# Recognition of an EthD domain-containing protein by an antibody Fv

A tryptophan at the end of a helix was the landmark of this site on the target, an EthD domain-containing protein. Both the heavy chain (HC) and light chain (LC) of an antibody Fv rested against it. All complexes described here were modeled, and the binding outcomes were predicted from them, not measured.

Target: MATAVLIVRARLTNMADRQQFDSWYSTEHLPNGVRLYHAQRAWRCWSRTNPLVHIALYEFASVEEADAILDSSALATQMADFDRVWGTGITRTREVVEVAEELYSPA

Starting Fv: VH: QVQLVQSGAEVKKPGASVKVSCKASGYDFEKFAIHWVRQAPGQGLEWMGRILPDGGEAKYAPRLQDRVTMTRDTSTSTVYMELSSLRSEDTAVYYCAREGSFSSLDYWGQGTTVTVSS VL: DVVMTQSPLSLPVTLGQPASISCKSSQSSVHKYGLRYFHWFQQRPGQSPRRLIYKVSTRASGVPDRFSGSGSGTDFTLKISRVEAEDVGVYYCMQVLNKRLTFGQGTRLEIK

Predicted structure:
């Protein structure tokens, strides 16, 4: 059970880039992030209220592991890879959240 | 069909300001940034800046940032570019253009001629 | 600041012959995806510019396949395999770097 999640939000400046961003994130950036961060798992989403917003989530066993990413060489590598491809015009923010509660629907 | 329709020609004196409008249609105005590019007579293209689709954050070319302001009005799908403290060197055709893939300006307005003369 | 240098600045071409326009950037993207911030525009006499080639080599909608783009590093090329009368105009390269757009000085293509 994950106790922390690193959330990475990216905001595109035009919809014409969405398909290429989607493909690149899926084939390169998310898999590399999972590997470099040693995340337990990851998933990514497009916002339904703002289709320019992409959200990636990396799950860790502890808050300590997730917080360590914020100052790591692994993050620096991922930021450089992002900036190499998309640096112009795409703003990103990062936040680590602690999982306070996780519930599952009863069967 | 994407269209960007600009306001008409302007004649101004040095020291005045000009405000050019660019009305967008045929696409979701809130999903694409708009850029402004000008062209002095017989000269090449000069990027002036751009305004983001949501929240209206703008970035300007350093040469112009003290004199240019870009704004937008979502209710009319219109972007505005205002250039102040006009000089004769500001005489140009001013274009708005929509940002496409990798900031490749995919649709352009018809241009607005601004003439600055004493 | 990025400087984009086009050559030649004036290009007289015999109708039906090939044409080639070079553009060099003063700053390189060292990664292959960064090259995608390089584009070509065409401005016919009396008209607004139009997107011609974007992301180095992708033709814009409605652009004939006689137009092609290529490049790597700081060196980019626009080619027209057989020039037609409608190709007369000025061609601009453009690079996006650090959220800023920089155009080349333009190449005027004319039929001789």
């Amino acid at each position: 059970m994950a106790t922390a999640v690193l959330i990475v939000r990216a905001r595109l400046t035009n919809m014409a880039d969405r398909q290429q961003f989607d493909s690149w994130y899926s084939t390169e950036h998310l898999p590399n992030g999972v590997r470099l961060y040693h995340a337990q798992r990851a998933w990514r989403c497009w916002s339904r209220t703002n289709p320019l917003v992409h959200i990636a989530l990396y799950e860790f066993a502890s808050v300590e592991e997730a917080d360590a990413i914020l100052d790591s060489s692994a993050l620096a590598t991922q930021m450089a890879d992002f900036d190499r491809v998309w640096g112009t015009g795409i703003t990103r923010t990062r936040e680590v959240v602690e999982v306070a509660e996780e519930l599952y629907s009863p069967a | 069909q994407v269209q960007l329709v600009q306001s008409g020609a302007e004649v101004k004196k040095p020291g005045a300001s000009v405000k050019v409008s660019c009305k967008a249609s045929g696409y979701d105005f809130e999903k694409f940034a708009i850029h402004w590019v000008r062209q002095a007579p017989g000269q090449g293209l000069e990027w002036m800046g751009r305004i983001l689709p949501d929240g209206g954050e703008a970035k300007y070319a350093p040469r112009l940032q003290d004199r240019v302001t870009m704004t937008r009005d979502t209710s009319t799908s219109t972007v505005y570019m205002e250039l102040s403290s006009l000089r004769s060197e500001d005489t140009a055709v001013y274009y708005c253009a929509r940002e496409g893939s990798f900031s490749s300006l995919d649709y352009w307005g018809q241009g607005t001629t601004v003439t600055v003369s004493s | 600041d990025v400087v984009m240098t086009q050559s030649p600045l004036s290009l007289p071409v015999t109708l039906g012959q090939p044409a080639s326009i070079s553009c060099k950037s003063s700053q390189s993207s060292v990664h292959k995806y960064g090259l995608r911030y390089f584009h070509w525009f065409q401005q016919r006499p009396g008209q607004s510019p139009r997107r011609l080639i974007y992301k180095v080599s992708t033709r814009a909608s409605g652009v004939p396949d006689r137009f092609s783009g290529s490049g790597s590093g700081t060196d980019f090329t626009l080619k027209i395999s057989r020039v037609e009368a409608e190709d007369v105009g000025v061609y601009y390269c453009m690079q996006v770097l650090n959220k800023r757009l920089t155009f080349g000085q333009g190449t005027r293509l004319e039929i001789k």

Numbering is sequential along each chain and follows no antibody convention. Initially, HC F102 and LC Y37 met the tryptophan, target W86, while the HC loops followed the target from R11 to D17. Each trial altered the best design so far, called the template.

## Trial 1: HC K31->F and HC L52->F

HC K31 lay against target M15 and P51, sharing a backbone hydrogen bond with M15, while HC L52 touched target T13. Compared with the template, the binder carrying both phenylalanines showed a large loss of predicted affinity. No reliable pose emerged, though either ring may have been too bulky.

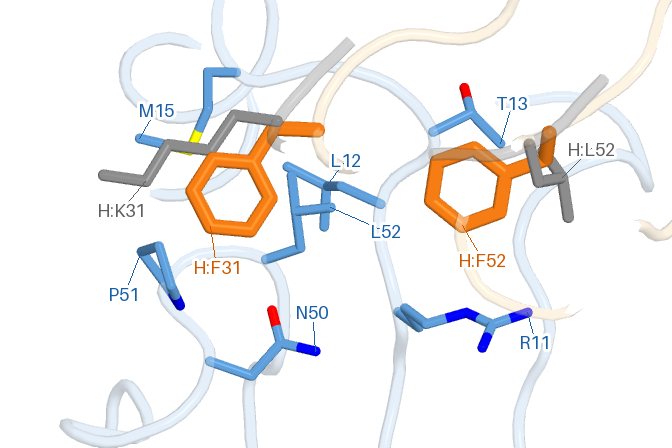
HC K31->F and HC L52->F near target T13, M15 and P51, with old side chains gray, new ones orange and target residues blue. Each close-up shows one of several predicted models, with close polar atoms joined by dashes; the text goes by what most predictions agree on, which may be fewer bonds.

## Trial 2: HC D54->T and HC S101->R

HC D54 formed a salt bridge with target R11 and a hydrogen bond with target N50; HC S101 hydrogen-bonded to target D17. With these replacements in place, the binder was predicted to underperform the template badly. Its contacts were uncertain, but threonine lacked the charge to pair with R11, and arginine may have overfilled the serine's space.

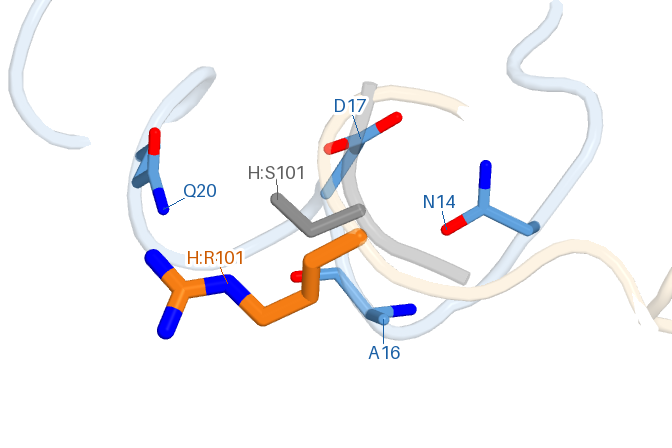
HC S101->R laid onto the template's pose, near target N14, D17 and Q20.

## Trial 3: HC E99->Y and LC Y33->F

HC E99 hydrogen-bonded to target T13 and N14, close to the like charge of D17. LC Y33 leaned on target W24 and E28. When both replacements were applied, computed binding went down sharply. Without a dependable model, crowding at HC 99 could not be distinguished from loss of the LC hydroxyl.

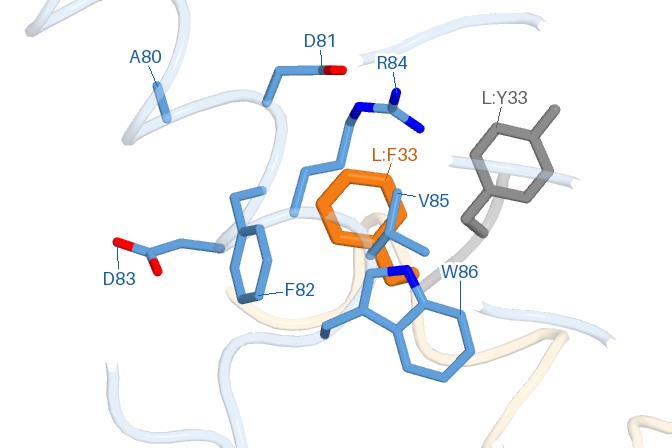
LC Y33->F superimposed on the template's pose, with target D83, R84 and V85.

## Trial 4: LC H31->D and LC Y37->L

LC H31 only grazed target R84, whereas LC Y37 rested on target W86. Checked in silico, the pair looked like a downgrade. The variant could not be placed reliably, but leucine may have been a poorer partner for tryptophan than a flat aromatic ring.

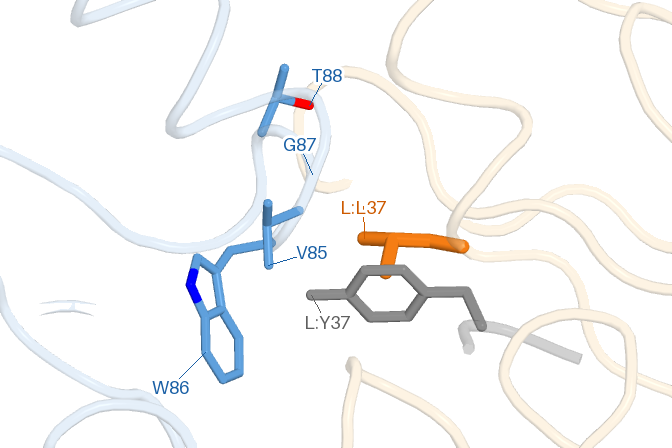
LC Y37->L beside target V85, W86 and T88.

## Trial 5: HC S101->Y and LC Y37->T

HC S101 offered its hydroxyl to target D17, and LC Y37 its ring to target W86. Relative to the template, this variant lost much of its predicted affinity. Its geometry was unresolved; enlarging a small polar residue and shrinking an aromatic one were both plausible costs.

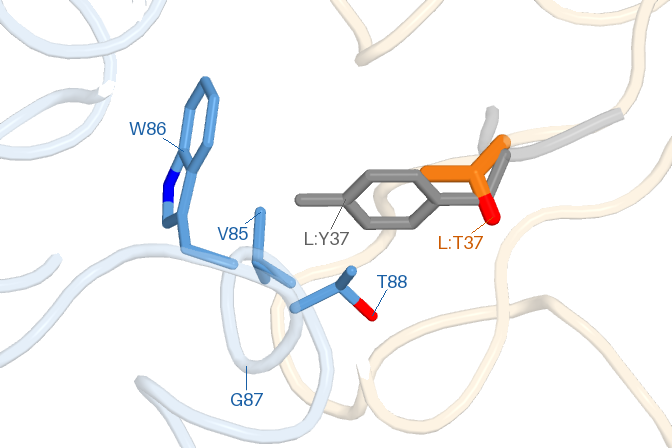
LC Y37->T overlaid on the template's pose, near target V85 and W86.

## Trial 6: LC R36->S and LC Y37->F

LC R36 had no lasting target partner, while its neighbor LC Y37 touched target W86. With serine and phenylalanine in place, the modeled binder fell far short of the template and had no convincing pose. Since phenylalanine kept the ring, the tyrosine hydroxyl, the arginine or both apparently mattered more than the starting contacts suggested.

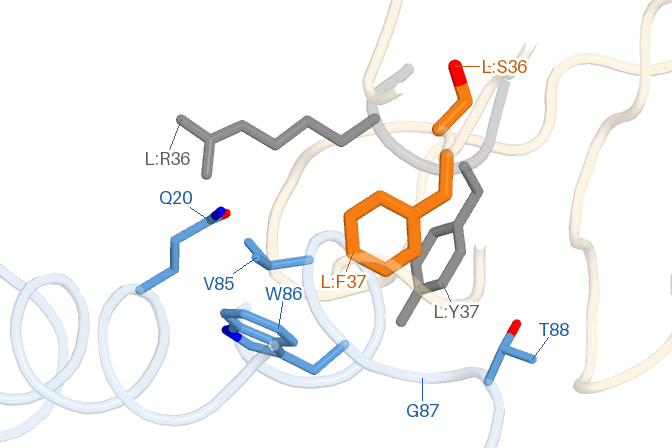
LC R36->S and LC Y37->F laid onto the template's pose, with target Q20, V85 and W86.

## Trial 7: HC K31->L, HC F32->Y and HC G100->L

HC K31 contacted target M15 and P51, HC F32 covered target N14 and M15, and the HC G100 backbone hydrogen-bonded to N14. Once these replacements were made, predicted binding dropped steeply. No trustworthy structure resulted. One possibility was that the close backbone approach at HC 100 left no room for a side chain.

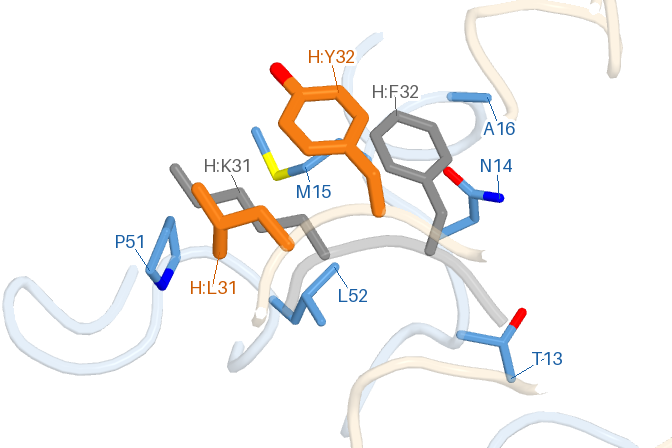
HC K31->L and HC F32->Y near target N14, M15 and P51.

## Trial 8: HC D54->Y and HC E99->T

HC D54 engaged target R11 and N50, and HC E99 engaged target T13 and N14. In computation, replacing both acids looked like a severe downgrade. The new contacts could not be established, although losing the charge opposite R11 offered an explanation shared with trial 2.

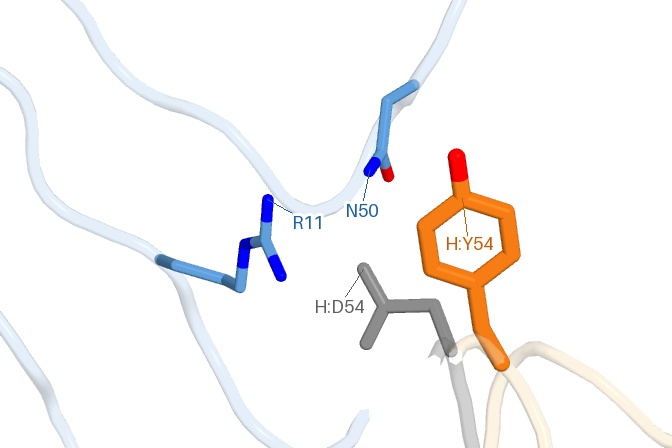
HC D54->Y superimposed on the template's pose, beside target R11 and N50.

## Trial 9: HC K31->L, HC E99->A and LC G34->A

HC K31 lay on target M15 and P51, HC E99 hydrogen-bonded to target T13 and N14, and LC G34 brushed target R84. In comparison with the template, this binder showed essentially no change in predicted affinity.

HC L31 kept the backbone bond to M15 and also reached target L52. HC A99 bonded to N14 through its backbone, and LC A34 had no regular partner. HC A33 moved its backbone bond from target T13 to N14, and LC Y37 gained a hydrogen bond to the target V85 backbone, while HC F32 lost contact with N14 and HC S101 lost its bond to target D17. Extra packing and less repulsion near D17 may have offset the losses. The starting design remained the template.

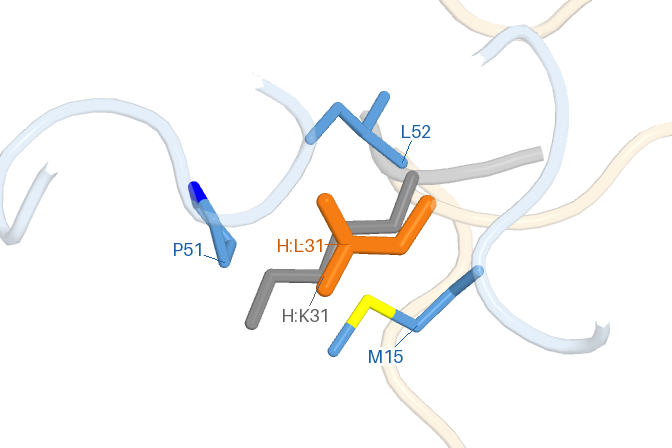
HC K31->L with target M15, P51 and L52.

## Trial 10: HC F32->Y and HC G55->D

HC F32 sat against target N14 and M15, while HC G55 made no persistent contact. With both replacements in place, the binder was predicted to outperform the template.

HC Y32 preserved the ring's contacts, and HC D55 formed a salt bridge with target R11. HC E57 and HC L52 also reached that arginine, by a salt bridge and by packing respectively, and HC K31 met target L52. Surrounding the positive charge with carboxylates probably helped, although the tyrosine's share was not isolated. Both replacements entered the template.

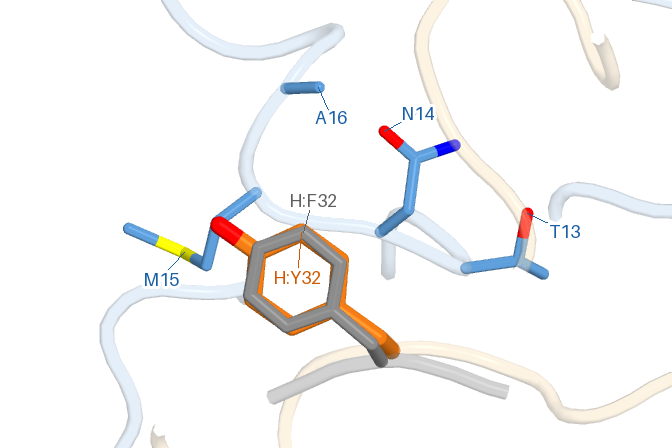
HC F32->Y alongside target N14, M15 and A16.

## Trial 11: HC D55->Y, HC G100->R and LC K32->E

In the new template, salt bridges joined HC D55 to target R11 and LC K32 to target E28, while the HC G100 backbone bonded to target N14. When all three were replaced, expected binding fell heavily. The pose was uncertain, but removing one charge, reversing another and enlarging the glycine could each have contributed.

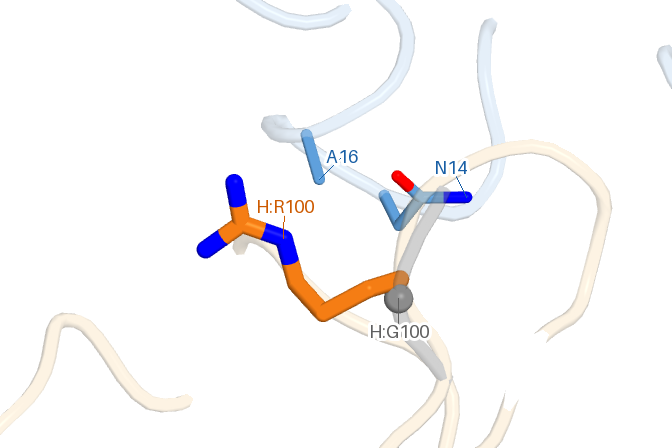
HC G100->R overlaid on the template's pose, near target N14 and A16.

## Trial 12: HC Y32->D and HC E99->R

HC Y32 covered target N14 and M15, and HC E99 hydrogen-bonded to target T13 and N14. Assessed in silico, the pair appeared to be a major downgrade, with no settled pose. Aspartate presumably could not supply the ring's packing surface, and arginine may have been too long despite the nearby negative charge of target D17.

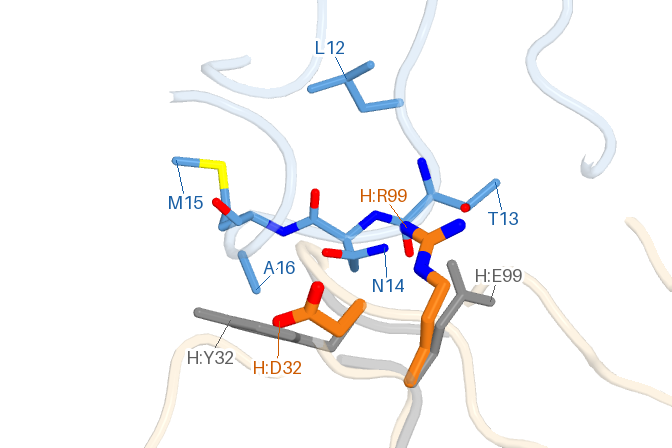
HC Y32->D and HC E99->R laid onto the template's pose, with target T13, N14 and M15.

## Trial 13: HC K31->L, HC E99->G and HC S101->A

HC K31 touched target M15, P51 and L52; HC E99 bonded to target T13 and N14, and HC S101 to target D17. Against the template, this variant showed a large loss of computed affinity, and its contacts were undefined. Because alanine at HC 99 had been tolerated alongside HC L31, added flexibility from glycine or removal of the serine hydroxyl seemed likelier causes than loss of the acid alone.

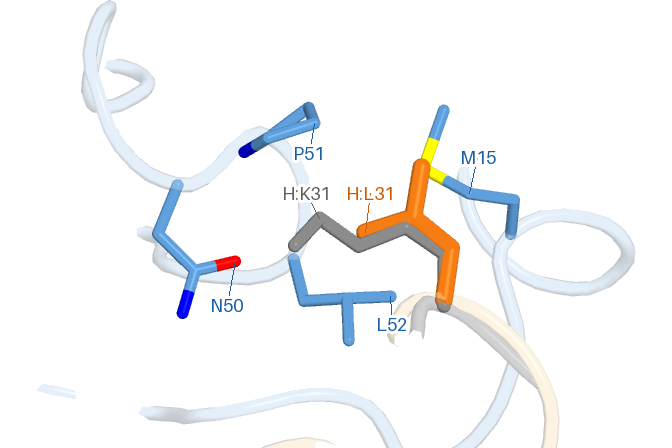
HC K31->L near target M15, N50, P51 and L52.

## Trial 14: HC L52->N and LC Y37->L

HC L52 nestled against target R11, T13 and L52, while LC Y37 hydrogen-bonded to the target V85 backbone in this template. With these replacements, the binder trailed the template by a wide predicted margin. No dependable arrangement was found, but asparagine offered less nonpolar surface, and a leucine side chain could not donate the hydrogen bond.

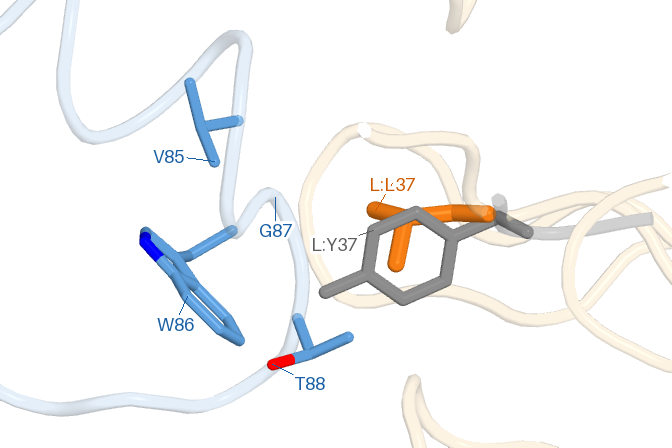
LC Y37->L next to target V85, W86 and G87.

## Trial 15: HC K31->V, HC Y32->L and LC R36->S

HC K31 and HC Y32 together covered target N14, M15, P51 and L52, and LC R36 now hydrogen-bonded to target Q20. On applying the replacements, modeled binding went down greatly. The structure was too uncertain to assign a cause; reduced packing around M15 and loss of the Q20 bond were candidates.

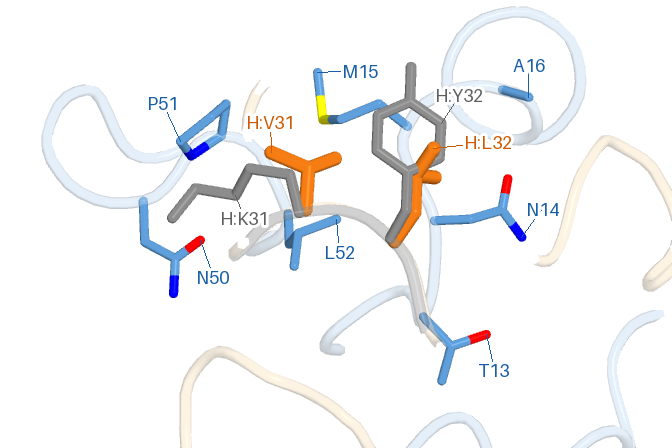
HC K31->V and HC Y32->L superimposed on the template's pose, near target N14, M15 and P51.

## Trial 16: HC K31->L and LC G34->E

HC K31 rested on target M15, P51 and L52, and LC G34 skimmed target R84. Checked computationally, the pair looked like an upgrade.

HC L31 kept the lysine's contacts, including the backbone bond, while LC E34 found no stable partner. LC Y33 shifted from target E28 to R84, LC H31 lost a hydrogen bond to R84, and LC K32 lost its salt bridge to E28. These contacts did not clearly explain the gain, though leucine may have suited the nonpolar patch better. Both replacements were carried forward.

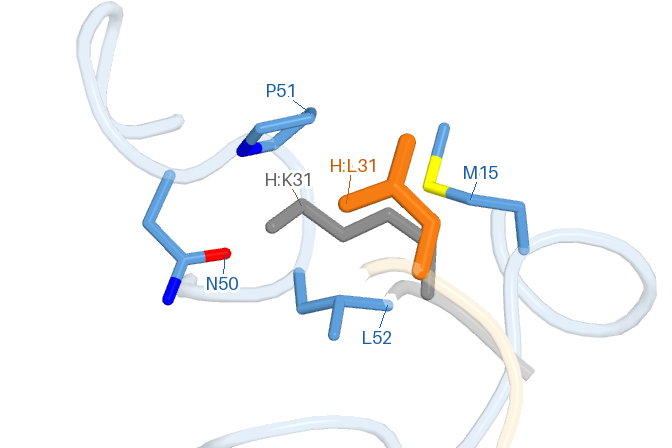
HC K31->L facing target M15, P51 and L52.

## Trial 17: HC R50->N, HC D54->E and LC H31->Q

HC R50 made only glancing contact with target T13, HC D54 bonded to target R11 and N50, and LC H31 no longer had a consistent partner. Compared with the template, this binder showed a gain in predicted affinity.

HC E54 retained the salt bridge and hydrogen bond and added packing against target N50 and L52. HC L52 also gained contact with target L52, while neither HC N50 nor LC Q31 engaged the target steadily. The longer acid may have fitted better, and removing a positive charge from the loop facing R11 may also have helped. All three replacements were kept.

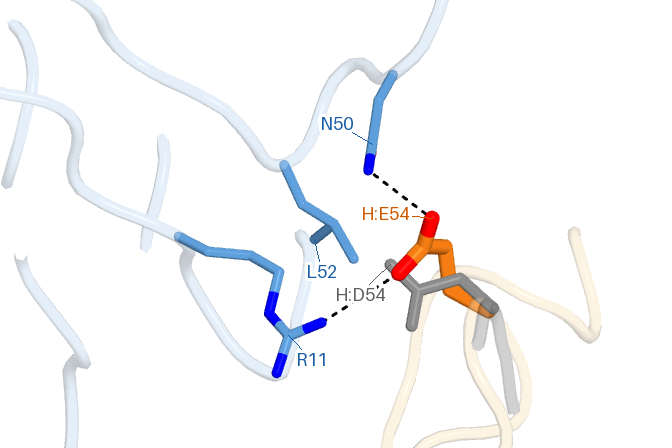
HC D54->E with target R11, N50 and L52.

## The resulting design and the target's preferences

The trial 17 variant ranked highest, with predicted binding far better than that of the start. It carried HC K31->L, F32->Y, R50->N, D54->E and G55->D, together with LC H31->Q and G34->E.

Final Fv: VH: QVQLVQSGAEVKKPGASVKVSCKASGYDFELYAIHWVRQAPGQGLEWMGNILPEDGEAKYAPRLQDRVTMTRDTSTSTVYMELSSLRSEDTAVYYCAREGSFSSLDYWGQGTTVTVSS VL: DVVMTQSPLSLPVTLGQPASISCKSSQSSVQKYELRYFHWFQQRPGQSPRRLIYKVSTRASGVPDRFSGSGSGTDFTLKISRVEAEDVGVYYCMQVLNKRLTFGQGTRLEIK

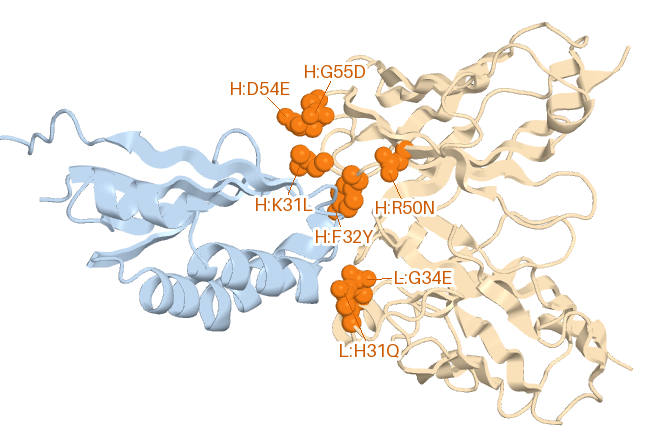
The whole final complex, with the target pale blue, the binder pale orange and side chains differing from the start as orange spheres.

The predictions favored acidic side chains at HC 54, 55 and 57 around target R11, with leucine at HC 52 alongside. At target M15 and its neighbors, they favored designs with leucine at HC 31 and an aromatic ring at HC 32. Target T13 to D17 was held by backbone hydrogen bonds from HC L31, A33, G100 and F102, supported by the polar side chains of HC E99 and S101, although alanine at HC 99 was tolerated in one combination. Target W86 was best served by the rings of HC F102 and LC Y37, the tyrosine also bonding to its backbone. LC Y33, R36 and K99 completed the interface at target R84, Q20 and T88, respectively.

The predictions disfavored variants that removed an acid facing target R11, put bulky residues at HC 99 to 101, lost the ring at HC 32, or replaced HC L52, LC R36 or LC Y37. Because every trial combined replacements, these preferences were inferences from groups of changes.